# Nanobody mutations against a maltogenic amylase C-terminal domain-containing protein

The target is a maltogenic amylase C-terminal domain-containing protein from Pediococcus argentinicus.

Target sequence: MYYSTKTLGELILNLGDFKTSVSELDPKLYLIAHFDDDLSIQDFENRESELKIIFNLGTENSKITLSDFMESTTDIDPKTNLYIQSDTNIRLIFGYHLRGEKLILE

Starting nanobody, numbered sequentially like the target: QVQLQESGGGLVQAGGSLRLSCAASGSSLSVFDVDWDRQAPGKQRELVATITSRGDTNYADSVKGRFTISRDNAKNTVYLQMNSLKPEDTAVYYCNAKNAFLRSKGNEYWGQGTQVTVSS

All structures and binding effects are model predictions, and experiments might show otherwise.

(1) The nanobody mutation F101W enlarges a CDR3 residue that rests against target F44, I64 and D68 and forms a backbone hydrogen bond with F44. Predicted binding is preserved. Tryptophan keeps these contacts and reaches target K63, so the site appears to accept either aromatic. The starting design remains the parent sequence.

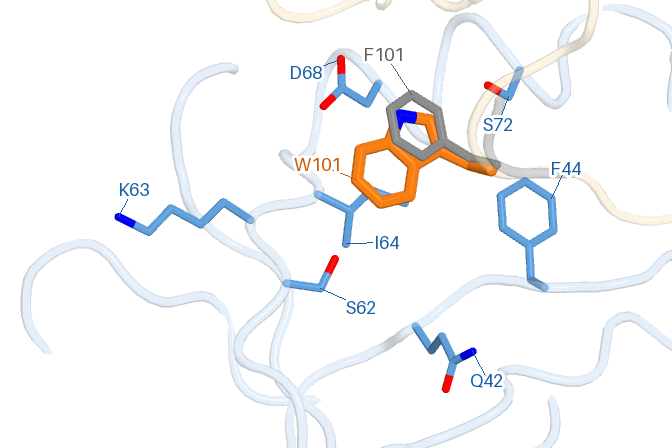
F101W near target F44, K63, I64 and D68, with the old side chain gray, the new one orange and target residues blue. In every panel, a dashed line is a polar contact in that particular model; the text counts only contacts that most of the models share.

(2) This candidate combines V31L, N99H and F101W. In CDR1, V31 touches target D68 and E71, while N99 in CDR3 hydrogen-bonds to target S72. Once these mutations are in the sequence, predicted affinity is lower. H99 keeps the bond, but L31 loses D68, and the binder's Q1 loses its backbone hydrogen bond to target D75. Since F101W alone is neutral, suspicion falls on the other two.

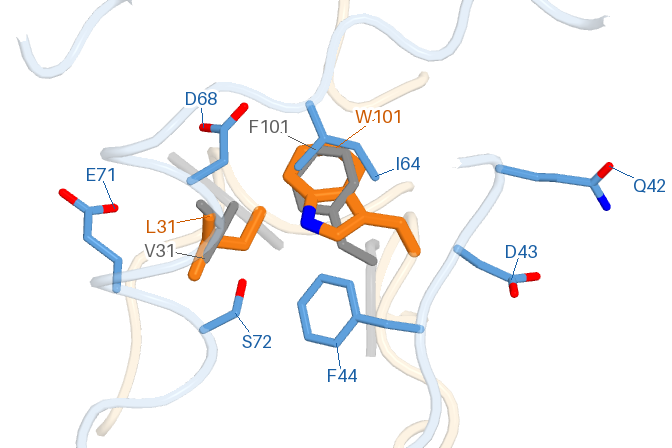
F101W and V31L near target F44, I64, D68 and E71.

(3) S53V changes a CDR2 residue with no stable target contact. The variant's modelled engagement likely remains steady. Valine makes no contact either. Neighboring R54 loses its hydrogen bond to the target K63 backbone and its salt bridge with target D68, suggesting that these are dispensable.

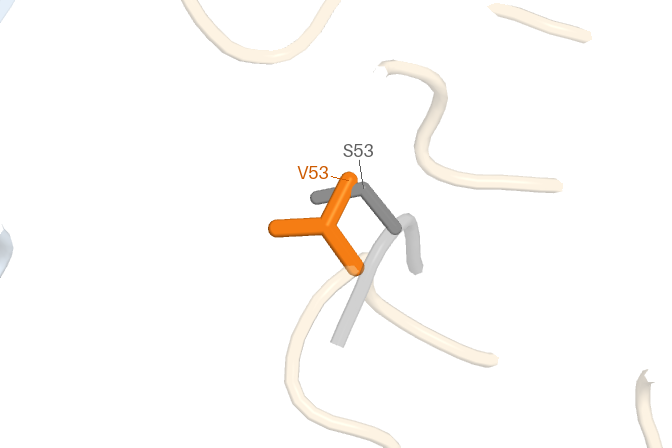
S53V, with no target residue close enough to be drawn.

(4) N107S shortens a CDR3 residue that has no lasting contact with the target. Predicted binding is preserved. Serine also stays clear, which probably explains the neutral result.

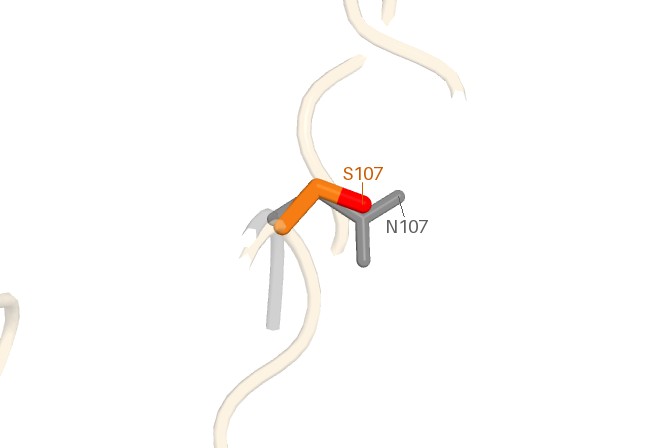
N107S, with no target residue near enough to show.

(5) R54N, L102T and R103W come together. R54 binds target K63 and D68, and L102 lies along target strand residues F44, E45 and N46. R103 forms salt bridges with target D43 and E45 and a backbone hydrogen bond with F44. Expected affinity is far lower, and no reliable binding pose emerges. Removing two positive charges that face acidic residues, along with leucine's nonpolar bulk, is a plausible cause.

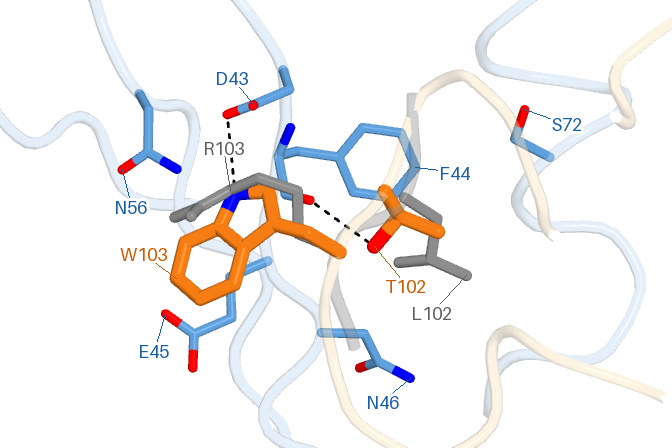
R103W and L102T near target D43, F44, E45 and N46.

(6) The next candidate carries S28E, R54T and L102V. S28 in CDR1 only grazes target E71, while R54 and L102 hold the contacts just described. Modelled engagement likely fades. E28 gains packing and a backbone hydrogen bond with E71, and binder S27 also bonds to it. However, T54 leaves the target, V102 retains only target F44, and F101 stops packing against F44. These losses may outweigh the gains.

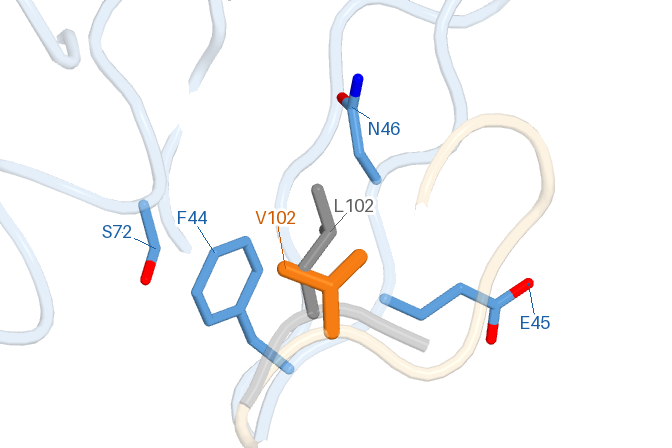
L102V near target F44, E45, N46 and S72.

(7) V31L alone lengthens the side chain that meets D68 and E71 on the target helix. Predicted binding is impaired. As in candidate 2, leucine touches only E71, and binder Q1 loses target D75. This mutation could therefore account for the earlier decline, perhaps because leucine fits the helix less closely than compact valine.

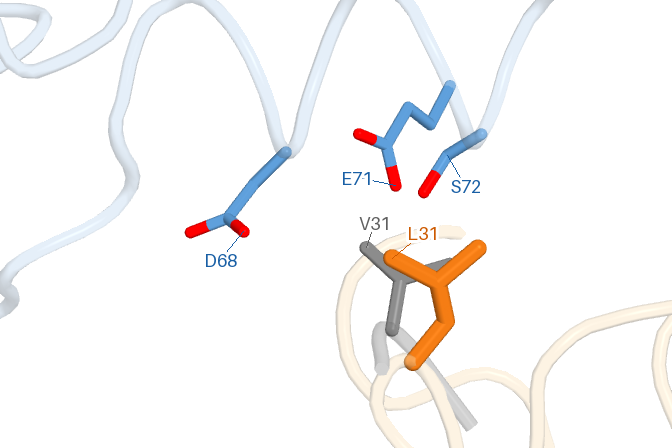
V31L beside target D68, E71 and S72.

(8) N99Y replaces the asparagine that hydrogen-bonds to target S72. With it, computed affinity is higher. Tyrosine packs against S72 instead. Binder L102 trades target E45 for S72 and I76, and R103 gains packing on E45, although S104 loses its bond to the target N46 backbone. Broader CDR3 packing seems worth more than the lost hydrogen bonds. This candidate becomes the parent sequence.

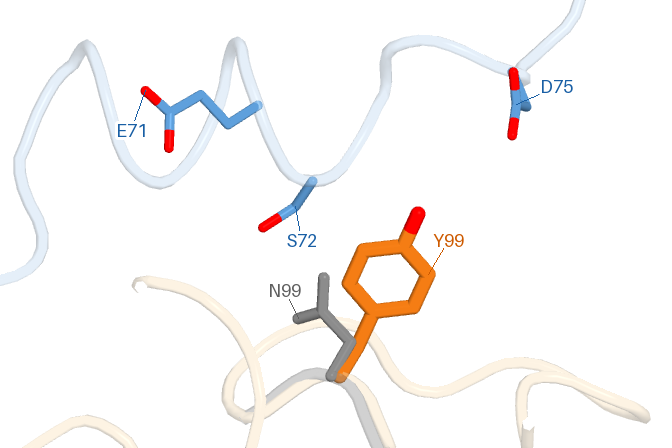
N99Y near target E71, S72 and D75.

(9) L29F, Y99R and E108D are combined. Of the original residues, only Y99 has a steady contact, with target S72. Modelled engagement likely weakens. R99 keeps that packing and adds a salt bridge to target D75 and a hydrogen bond to the E71 backbone, while F29 and D108 stay clear. Binder Q1 loses D75, but the contacts do not readily explain the decline.

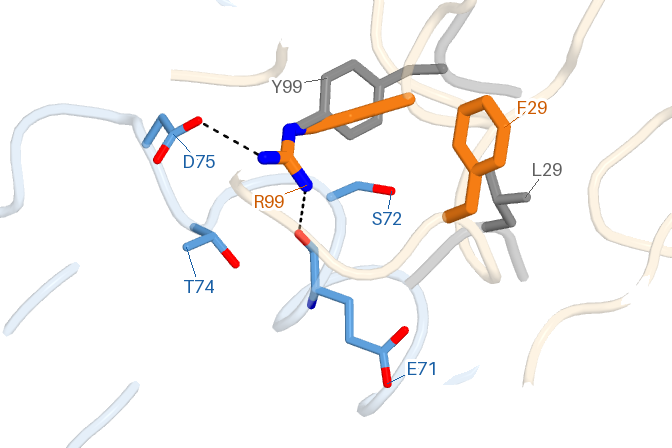
Y99R and L29F, shown with target E71, S72, T74 and D75.

(10) V31A trims the side chain lying against target D68 and E71. Predicted binding is severely impaired. Alanine scarcely reaches either residue. Binder S30 loses its hydrogen bond to E71 and L102 loses target I76, and new contacts from R54 and Y99 do not compensate. Since leucine also fares worse, the site appears to favor valine's size and shape.

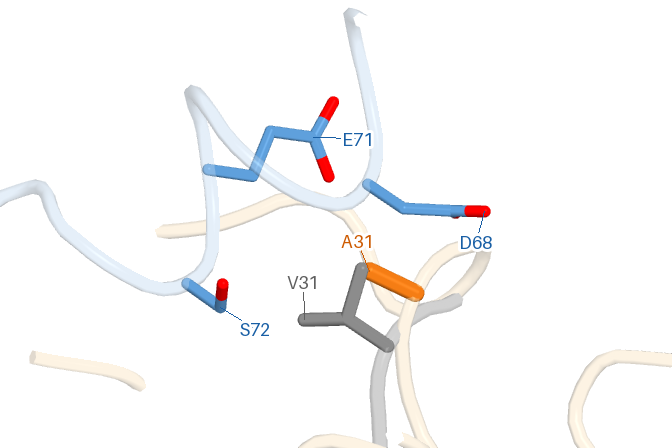
V31A beside target D68, E71 and S72.

(11) V31G, Y99N and F101I alter the residues that pack against target D68 and E71, against S72, and against F44, I64 and D68, respectively. Expected affinity is far lower, with no dependable pose. All three side chains shrink, probably removing too much packing. Given the alanine result, glycine at 31 might suffice by itself.

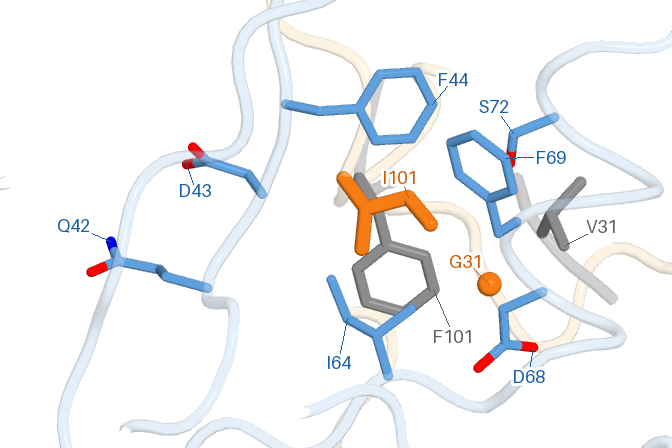
F101I and V31G near target F44, I64, D68 and S72.

(12) This candidate joins S28L, R54Y and F101W. S28 skims target E71, R54 binds target K63 and D68, and F101 sits against target F44, I64 and D68. Modelled engagement likely intensifies. L28 packs against E71 and bonds to it through its backbone, while binder S27 replaces S30 as a hydrogen-bond partner of E71. Y54 keeps the K63 bond without the salt bridge, and W101 keeps phenylalanine's contacts. The packing at 28 may help, but no mutation can be credited alone. All three enter the parent sequence.

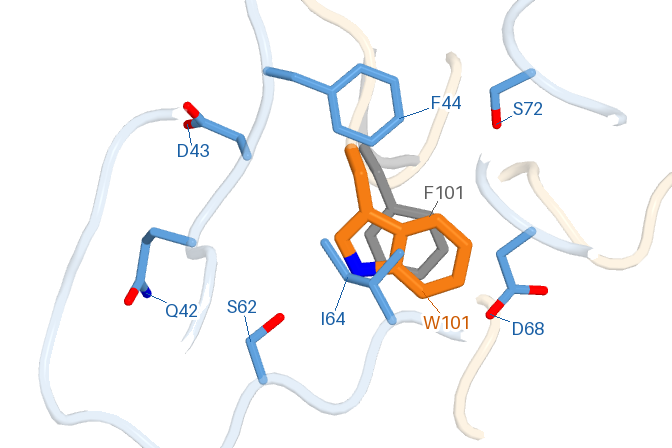
F101W near target F44, I64, D68 and S72.

(13) L28N, W101R and L102V replace three hydrophobic residues. L28 touches target E71, W101 covers target F44, I64 and D68, and L102 meets target F44, S72 and I76. Predicted binding is sharply impaired, and no pose is trustworthy. Charged arginine and shorter valine probably suit the nonpolar patch around F44 poorly, though their effects are not separated.

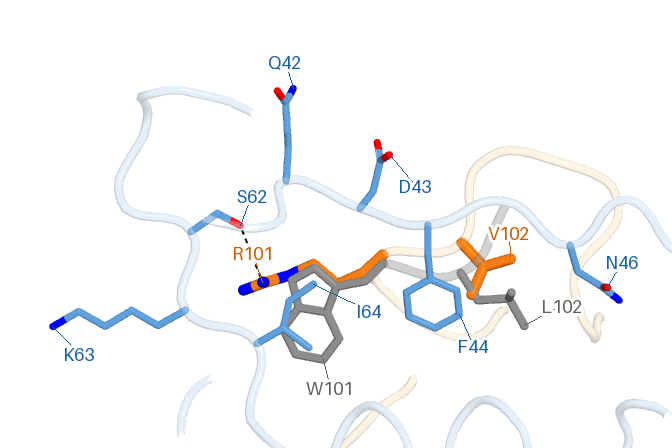
W101R and L102V near target D43, F44, N46 and I64.

(14) L102P changes only the leucine that spans target F44, S72 and I76. Computed affinity is far lower, without a credible pose. Proline has less reach and constrains the backbone, which may disturb the hydrogen bonds that binder residues 101 and 103 make with the target strand.

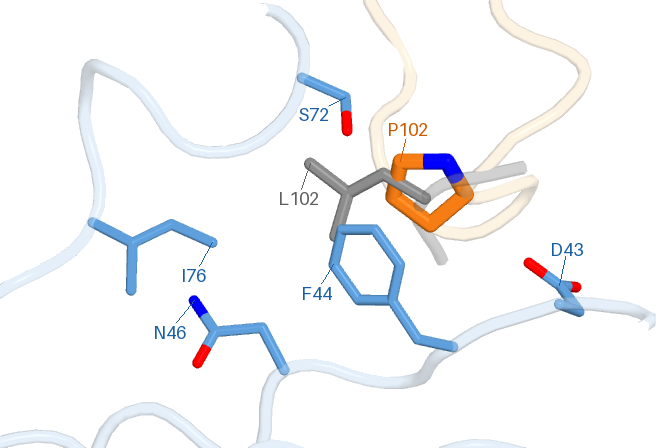
L102P near target F44, N46, S72 and I76.

(15) S27D replaces the CDR1 serine that hydrogen-bonds to target E71. Modelled engagement likely fades. Aspartate bonds to target T74 instead and lies close to target D75, where repulsion between the negative charges is a likely cost.

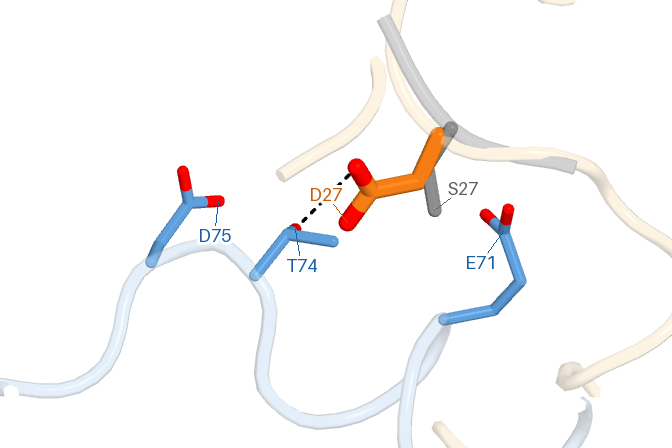
S27D near target E71, T74 and D75.

(16) L28Y enlarges the residue with packing and a backbone hydrogen bond at target E71. Predicted binding is impaired. Tyrosine keeps both interactions, but binder Q1 loses target D75. The ring may displace the nearby N-terminus, although the contacts leave the cause uncertain.

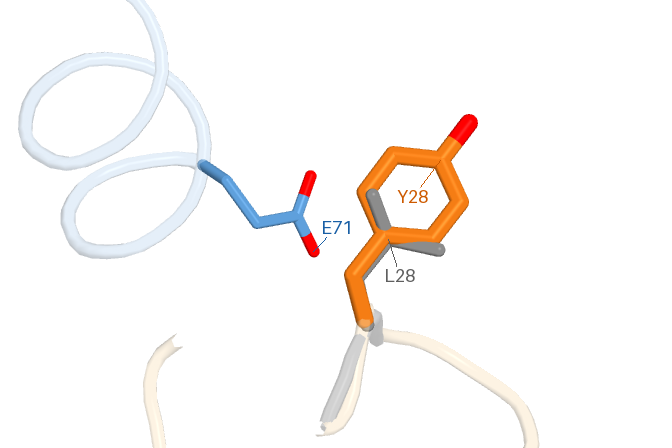
L28Y beside target E71.

(17) S27T, Y54F and S104V come together. S27 hydrogen-bonds to target E71 and Y54 to the target K63 backbone, while S104 brushes target N46. Expected affinity is far lower, and no convincing pose forms. Positions 54 and 104 lose their hydroxyl groups, and 27 and 104 gain branching near the backbone, but the cause is unresolved.

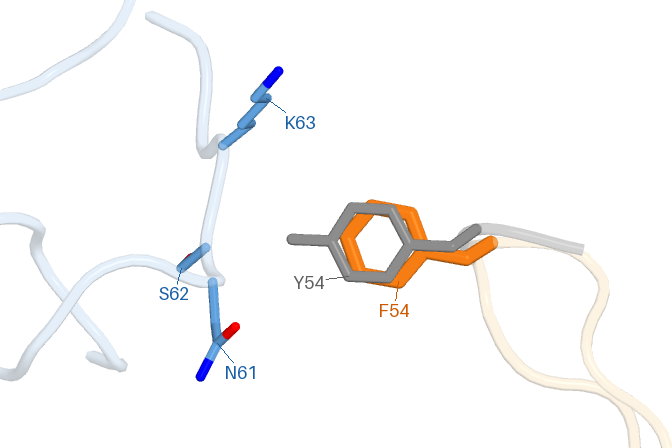
Y54F near target N61, S62 and K63.

(18) This candidate carries S53V, S104K and E108D. S53 and E108 lack stable contacts, and S104 only brushes target N46. Modelled engagement likely intensifies. The replacements make no closer contact, and binder S27 loses its bond to target E71, so the contacts do not explain the gain. Lysine might complement the acidic target at a distance, but its effect is not isolated. All three enter the parent sequence.

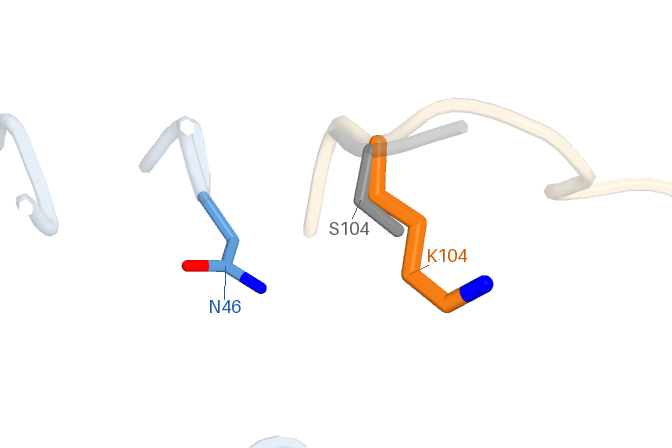
S104K near target N46.

(19) L102W enlarges the residue that packs against target F44, S72 and I76. Predicted binding is severely impaired. The pose shifts, and tryptophan loses S72. Binder R103 loses its packing on target E45 and its backbone hydrogen bond with target N46. The bulky ring probably pushes CDR3 away from the strand.

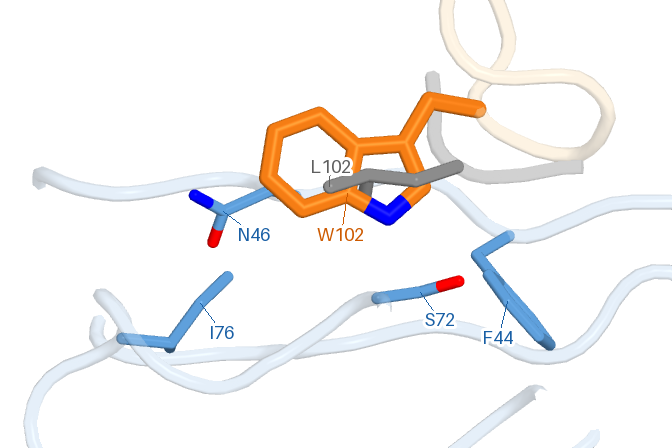
L102W near target F44, N46, S72 and I76.

Candidate 18 is the best overall, carrying S28L, S53V, R54Y, N99Y, F101W, S104K and E108D. It is predicted to bind far better than the starting nanobody, and its interface is modelled with confidence.

Final sequence: QVQLQESGGGLVQAGGSLRLSCAASGSLLSVFDVDWDRQAPGKQRELVATITVYGDTNYADSVKGRFTISRDNAKNTVYLQMNSLKPEDTAVYYCNAKYAWLRKKGNDYWGQGTQVTVSS

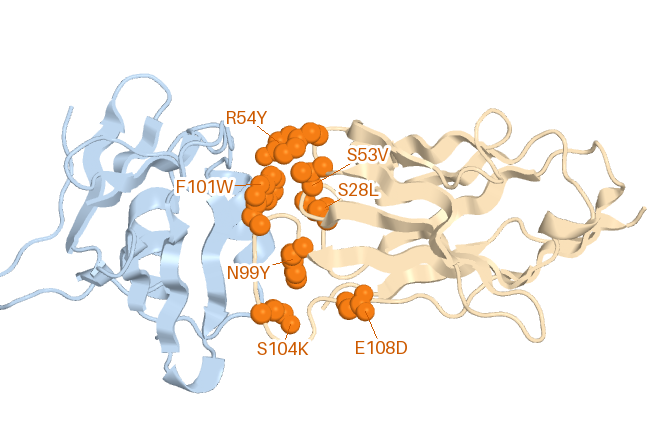
The final complex, with the target pale blue, the binder pale orange and side chains that differ from the start as orange spheres.

The predictions favor a binder whose CDR3 backbone pairs with the target strand at F44 and N46. They favor an aromatic residue at 101 against target F44, I64 and D68, and leucine at 102 against target F44, S72 and I76. Arginine at 103 complements target D43 and E45, although it is never varied alone. Along the target helix, the preferred binder residues are tyrosine at 99 on S72, valine at 31 on D68 and E71, and leucine at 28 on E71. The bond from binder Q1 to target D75 also seems worth keeping, since several weaker candidates lose it.

The predictions disfavor shrinking or enlarging binder V31, proline or tryptophan at 102, tyrosine in place of L28, and aspartate at 27 beside target D75. Overall, they favor closely fitted side chains and an undisturbed CDR3 backbone over simply adding polar contacts.